# A nanobody against prophage PssSM-03, mutation by mutation

The surface covered by this nanobody lay mostly near the N-terminus of its target, prophage PssSM-03 from Gammaproteobacteria. There a loop and a helix presented hydrophobic side chains among aspartates and a threonine, joined by a tryptophan and an arginine from later in the chain.

Target sequence: MSTVFDMDLFLTGVLTGSHTTRQRHLRQAKAIQTAIAERWQRDNPWTWQRKHLSWFLNHHLNQHTQSTRYYYLLTMQLLTRRLGKSWQFNL

Starting nanobody: QLQLVESGGGLVQAGGSMRLSCAASRNTSSFIMGWHRQAPGKQRELVAKIEDDGPEYADSVKGRFTISRDNTKNTVYLQMNSLKVEDTAVYYCAALSFLENRQYWGQGTQVTVSS

In silico complex, binder last:
Amino acid sequence: MSTVFDMDLFLTGVLTGSHTTRQRHLRQAKAIQTAIAERWQRDNPWTWQRKHLSWFLNHHLNQHTQSTRYYYLLTMQLLTRRLGKSWQFNL
Amino acid sequence: QLQLVESGGGLVQAGGSMRLSCAASRNTSSFIMGWHRQAPGKQRELVAKIEDDGPEYADSVKGRFTISRDNTKNTVYLQMNSLKVEDTAVYYCAALSFLENRQYWGQGTQVTVSS
Repeated sequence: MSTVFDMDLFLTGVLTGSHTTRQRHLRQAKAIQTAIAERWQRDNPWTWQRKHLSWFLNHHLNQHTQSTRYYYLLTMQLLTRRLGKSWQFNL
Repeated sequence: QLQLVESGGGLVQAGGSMRLSCAASRNTSSFIMGWHRQAPGKQRELVAKIEDDGPEYADSVKGRFTISRDNTKNTVYLQMNSLKVEDTAVYYCAALSFLENRQYWGQGTQVTVSS
């Protein structure tokens, strides 16, 4: 069965804040997933390494505003927490 | 290592009801279980999910669909009421295990809602 790993199920229980804020995190998590899958064919977050998320922030978003990059960083922190990792990223 | 089999799909008129079943090959009490759907030409989307804290639904189905789980039968259900033509899709059962760091999918069951 060749299906995209589902981020809705993966992030169950870690999304916080208003409905709008939770939907933003989910949308951004899916954007991160798509970019990493297109670049490294890894759509399952449990196969990701720190370098994949660092690449997304520093390469994929390098032309975006600092505000946009900050909101993606917040979503990356939720992903890292869900993965049980202690990765840190700098803007 | 986990098999999921959906059943209960078919043709139904708009405004009607239908109940989908997802039979699992073993106990899923430690899994997050979900129903997804994929309409022709669209991306697969979450419809409903259930874990220990209870159910959660996509906005488009709130109040019309109900997910439930019977752990004694290793089965998850999706009760769909007030069906609309836009609910037409293949419905897939999904399971996520944090113990195994893995996601499982069924083969899907077609739901067709006619006007």

Residues are numbered sequentially along each chain, without an antibody scheme. At the outset, the binder's CDR3 loop laid Leu96, Phe98, Asn101 and Gln103 across target Phe5, Asp6, Leu9, Phe10, Trp46 and Arg82. Its Ile32 in CDR1, with Lys49 and Glu51 in CDR2, gathered around target Thr12. From the framework, His36 and Trp105 met target Asp6, and Leu46 met target Asp8.

Structures and outcomes alike were computed, so every verdict on binding was a prediction from a modelled interface, never a measurement. Each candidate was built from the best design so far, called the reference, and compared with it.

## K49L+F98Y

With K49L+F98Y, predicted binding was greatly reduced. In the reference, binder Lys49 hydrogen-bonded to target Thr12 and the backbone of Asp8, while binder Phe98 rested against target Phe10, Trp46 and Arg82. The candidate could not be placed reliably on the target, and this pair alone could not show which mutation was responsible.

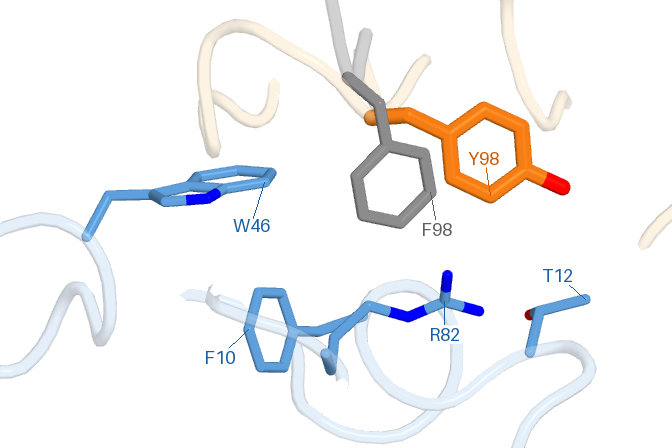
F98Y laid onto the reference pose near target Phe10, Thr12, Trp46 and Arg82, with the old side chain gray, the new one orange and target residues blue. Each close-up shows one of several predicted models, with close polar atoms joined by dashes; the text goes by what most predictions agree on, which may be fewer bonds.

## K49L

K49L alone was predicted to be very harmful. No trustworthy pose emerged here either. Leucine could in principle preserve lysine's nonpolar contact with target Leu9, but its side chain cannot form hydrogen bonds, so it probably left the polar groups around target Thr12 without a partner.

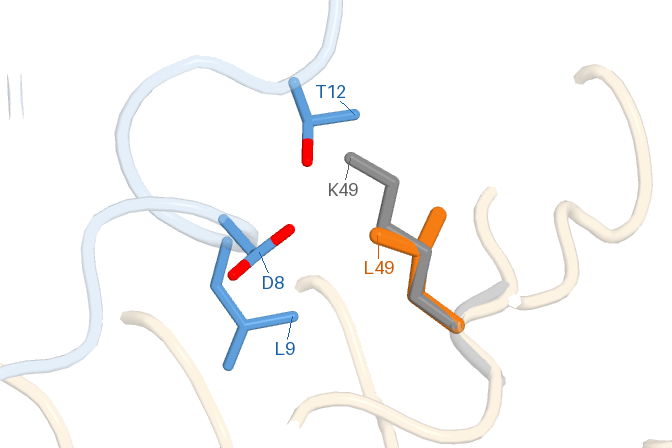
K49L superimposed on the reference pose beside target Asp8, Leu9 and Thr12.

## N101R

N101R made the modelled interaction much stronger, and the candidate became the reference. The binder's asparagine had both touched and hydrogen-bonded to target Trp46, whereas arginine kept only the packing. A longer side chain may have lain more favorably against the broad indole ring, though the contacts alone did not explain so large a gain.

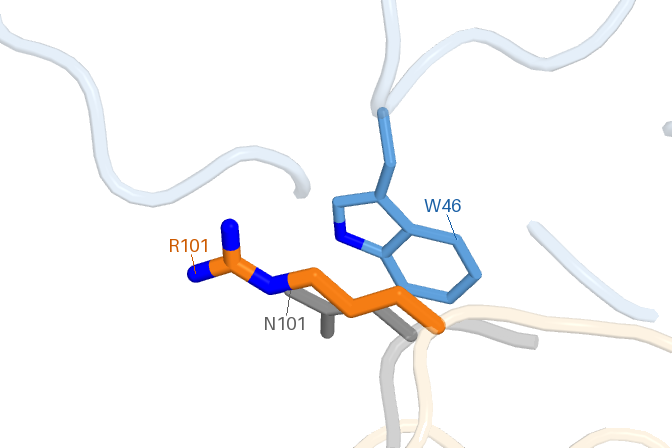
N101R beside target Trp46.

## Q103H

Q103H underperformed in silico by a wide margin. Like glutamine, histidine sat against target Phe5 and Asp6 and hydrogen-bonded to the Asp6 backbone. Binder Ile32 and Leu96 even gained contacts, with target Leu9 and Phe10 respectively. None of this accounted for the loss, although a rigid ring may have fitted less comfortably than a flexible chain.

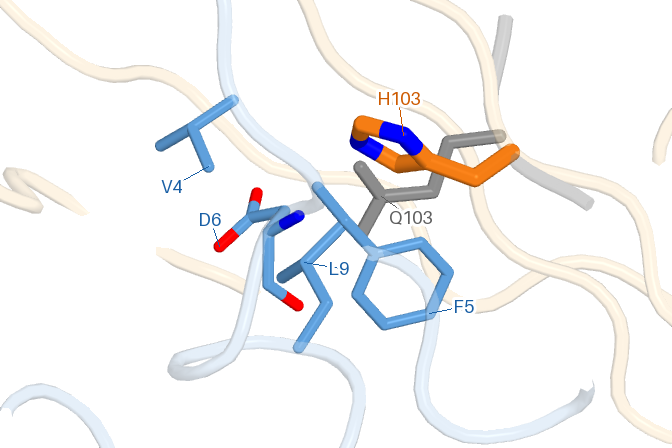
Q103H among target Val4, Phe5, Asp6 and Leu9.

## L96F+S97Q

L96F+S97Q sharply reduced predicted binding. Binder Leu96 had nestled among target Phe5, Leu9 and Trp46, while its neighbor Ser97 only grazed that tryptophan. Both replacements were larger and could have crowded this hydrophobic patch, but the candidate gave no dependable structure in which to check.

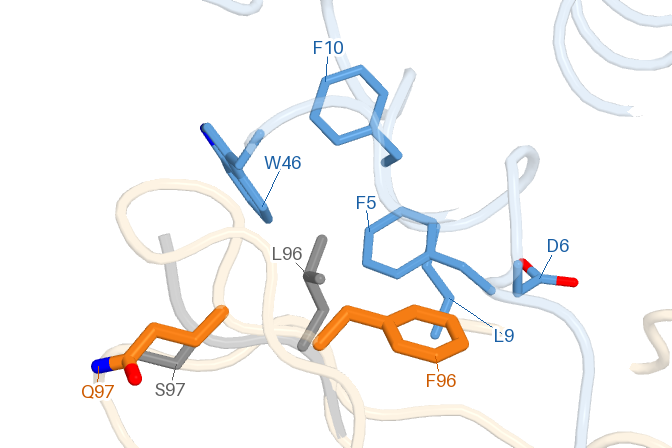
L96F+S97Q laid onto the reference pose, with target Phe5, Asp6, Leu9, Phe10 and Trp46.

## I32P+F98Y

The modelled interaction got weaker with I32P+F98Y. Binder Tyr98 kept the ring's contacts with target Trp46 and Arg82 and added a hydrogen bond to the arginine. However, where binder Ile32 had pressed against target Thr12, proline only brushed Leu9 and Thr12, and binder Leu96 lost touch with target Phe5. The lost packing plausibly outweighed the new bond.

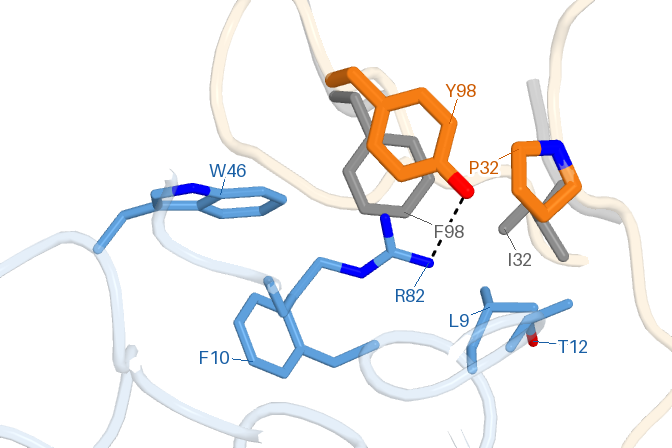
I32P+F98Y with target Leu9, Phe10, Thr12, Trp46 and Arg82.

## R101M+Q103L

R101M+Q103L fell far below the reference in silico. Two polar binder residues, one against target Trp46 and the other bonded to the target's Asp6 backbone, became nonpolar together, and no convincing pose remained. Leucine's branched shape may have been awkward at 103, but neither mutation was tested alone.

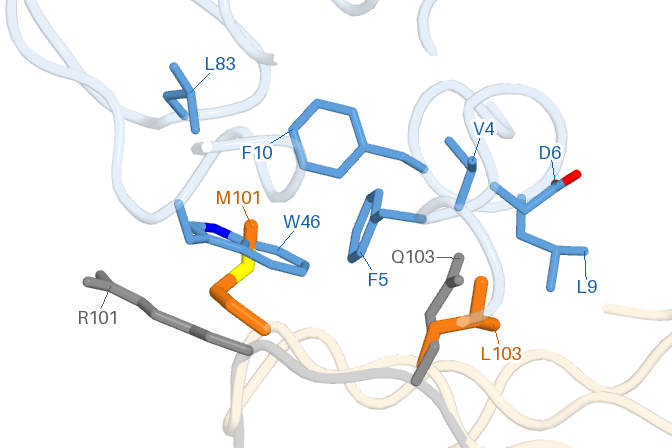
R101M+Q103L overlaid on the reference pose, with target residues including Phe5, Asp6, Leu9 and Trp46.

## R101F+R102V

For R101F+R102V, predicted binding was reduced. Binder Phe101 still leaned on target Trp46, and its backbone gained a hydrogen bond to target Asn44. Binder position 102 hardly reached the tryptophan as either arginine or valine. The contacts offered no clear cause, but pairing one aromatic ring with another was evidently no guarantee of a gain.

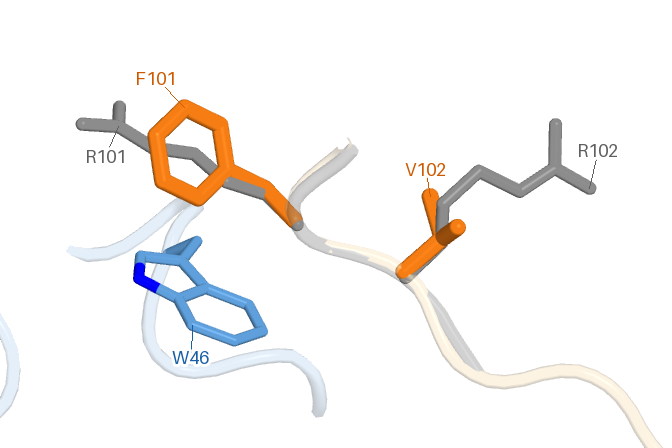
R101F+R102V next to target Trp46.

## F98V+Q103Y

F98V+Q103Y was predicted to be severely harmful. With the candidate's placement uncertain, only the old contacts offered clues. Valine was probably too short to span target Trp46 and Arg82 as binder Phe98 had, and tyrosine put a bulky ring where glutamine had fitted beside target Phe5 and Asp6. Either could have sufficed.

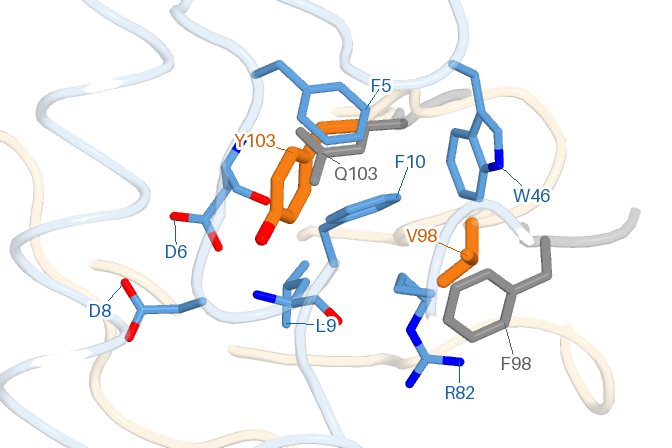
F98V+Q103Y laid onto the reference pose, with target residues including Phe5, Asp6, Trp46 and Arg82.

## Q103W

Q103W left the modelled interaction far weaker. Replacing the glutamine beside target Phe5 and Asp6 with the largest side chain yielded no credible pose. Taken with Q103H, this single mutation suggested that binder position 103 accommodated rings poorly.

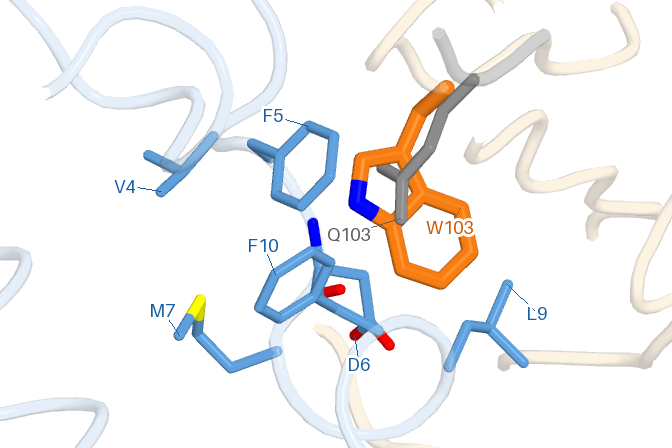
Q103W superimposed on the reference pose near target Val4, Phe5, Asp6, Met7, Leu9 and Phe10.

## R101Q

After R101Q, predicted binding was essentially unchanged, and the reference kept its arginine. Glutamine also lay against target Trp46 and added a bond from its backbone to target Asn44, while binder Lys49 lost its packing against target Thr12. Since neutral glutamine matched arginine, reach seemed a better explanation than charge for the advantage over the shorter asparagine.

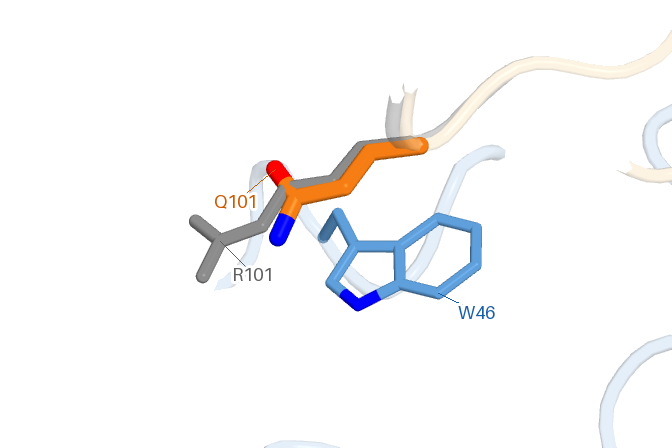
R101Q alongside target Trp46.

## K49S

K49S was predicted to be harmless, performing about as well as the reference, and was not carried forward. Serine gave up lysine's contacts with target Asp8 and Leu9 but still touched and hydrogen-bonded to Thr12. Elsewhere, binder Leu46 and Leu96 picked up target Leu9 and Phe10 respectively, binder Glu56 bonded to the backbone of target Gly13, and binder Glu51 lost its contact with target Thr12.

The contrast with leucine suggested that the hydrogen bond to Thr12 mattered more than length or charge, though the new contacts may also have compensated.

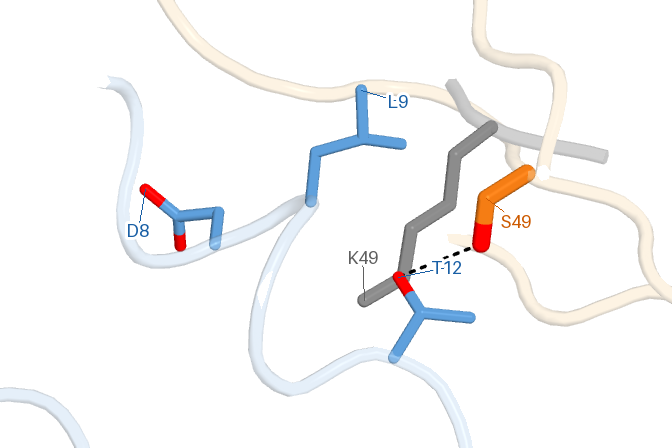
K49S with target Asp8, Leu9 and Thr12.

## I32N

I32N brought a large reduction in predicted binding. The binder's isoleucine had rested on target Thr12, whereas the asparagine candidate had no reliable placement. Because the two side chains are broadly similar in size, the likelier problem was a polar amide replacing a hydrophobic surface.

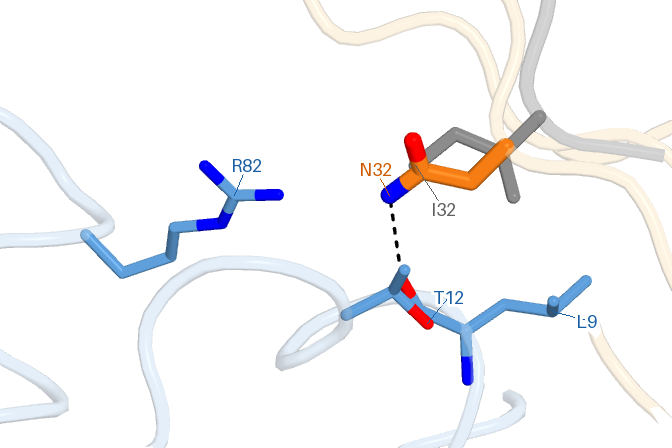
I32N near target Leu9, Thr12 and Arg82.

## E51L+G54K

E51L+G54K outperformed the reference in silico and replaced it. Binder Leu51 met target Thr12 as glutamate had, and position 54 made no lasting target contact before or after. Binder Ile32 gained target Leu9, and binder Leu96 gained target Phe10, although the same additions had accompanied the loss with Q103H.

Leucine may have suited the threonine's methyl group better than a carboxylate did. Both mutations also made the binder more positive, a possible advantage at a site bearing aspartates, so the credit could not be divided.

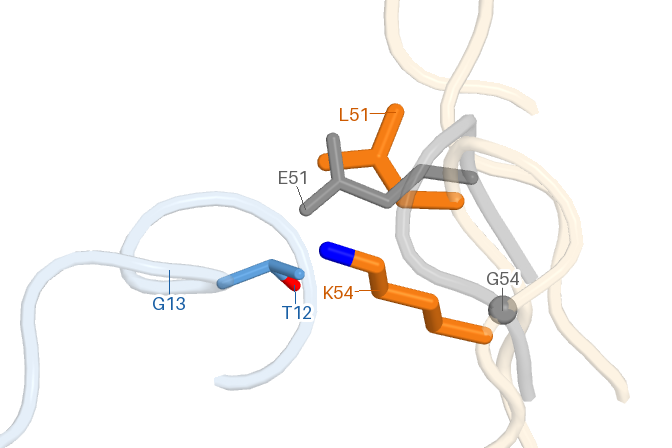
E51L+G54K with target Thr12 and Gly13.

## I32Y+L96Y

With I32Y+L96Y, the modelled interaction got much weaker. Binder Tyr32 stayed against target Thr12 and bonded to Arg82, but lost Leu9. Binder Tyr96 kept target Phe5, Leu9 and Phe10 while trading packing against Trp46 for a hydrogen bond. Binder Lys49 even gained a salt bridge to target Asp8. The added polar contacts apparently could not replace the fit of smaller aliphatic side chains.

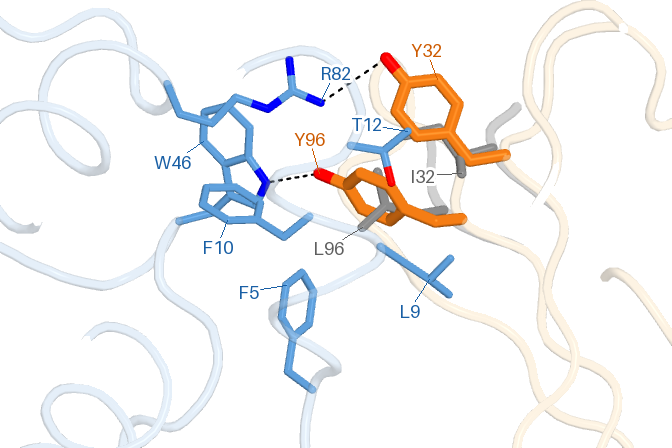
I32Y+L96Y among target Phe5, Leu9, Phe10, Thr12, Trp46 and Arg82.

## K49N+Q103Y

K49N+Q103Y underperformed heavily in silico. Lacking a dependable pose, it could not show whether asparagine preserved the binder's hydrogen bond to target Thr12. The result matched the other rings tried at 103, but the mutation at 49 might have contributed too.

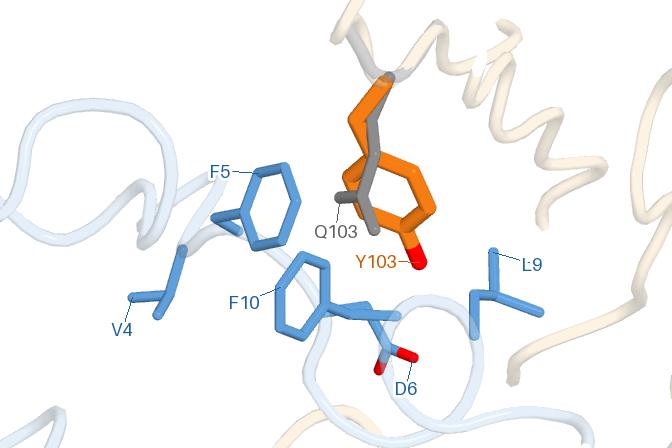
Q103Y laid onto the reference pose beside target Val4, Phe5, Asp6, Leu9 and Phe10.

## I32V+Q103M

I32V+Q103M improved predicted binding, and both mutations were kept. Binder Val32 preserved isoleucine's contacts with target Leu9 and Thr12. Binder Met103 gave up the hydrogen bond to the target's Asp6 backbone, yet stayed against Phe5 and Asp6 and also reached Leu9. New hydrogen bonds joined the backbone of binder Arg101 to target Asn44, and binder Trp105 to the backbone of target Val4.

Methionine is slender and flexible like glutamine but more hydrophobic, which may have let it settle where rings fitted poorly. Its effect was not separated from that of valine.

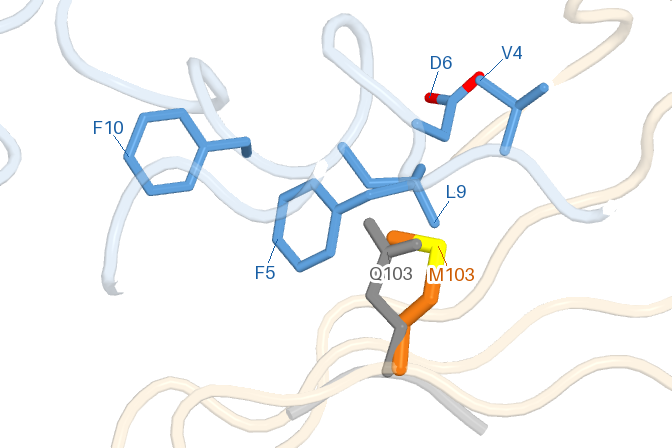
Q103M among target Val4, Phe5, Asp6, Leu9 and Phe10.

## I32V+E51L+G54K+N101R+Q103M

That last candidate was the best overall. With these five accumulated mutations, it far outperformed the starting nanobody in silico. Its interface was predicted with confidence and also included a hydrogen bond from binder Asp59 to target His19.

Final sequence: QLQLVESGGGLVQAGGSMRLSCAASRNTSSFVMGWHRQAPGKQRELVAKILDDKPEYADSVKGRFTISRDNTKNTVYLQMNSLKVEDTAVYYCAALSFLERRMYWGQGTQVTVSS

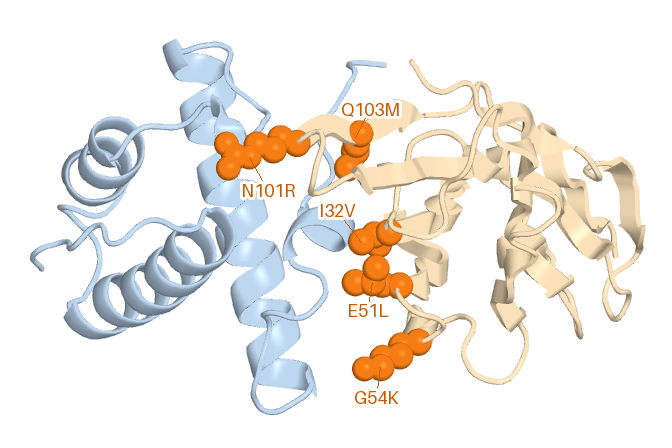
The whole final complex, with the target pale blue, the binder pale orange and the side chains that differ from the start as orange spheres.

## What this target wanted from a binder

The predictions favored a close, largely hydrophobic fit over target Phe5, Leu9, Phe10 and Trp46. In the binder's CDR3, that meant leucine at 96, phenylalanine at 98 reaching to target Arg82, a long polar side chain such as arginine or glutamine at 101, and a slender methionine or glutamine at 103.

Around target Thr12, they favored a binder with valine or isoleucine at 32, a hydrogen-bonding lysine or serine at 49, and leucine at 51, which was tested only together with Lys54. Framework residues His36, Leu46, Asp59 and Trp105 completed the interface but were never varied.

The clearest things to avoid in the binder, each predicted to be very harmful alone, were histidine or tryptophan at 103, leucine at 49 and asparagine at 32. Aromatic rings at 96, proline or tyrosine at 32 and valine at 98 were also suspect, though tested only in pairs. Extra hydrogen bonds did not reliably improve predicted binding, particularly when they came at the expense of packing.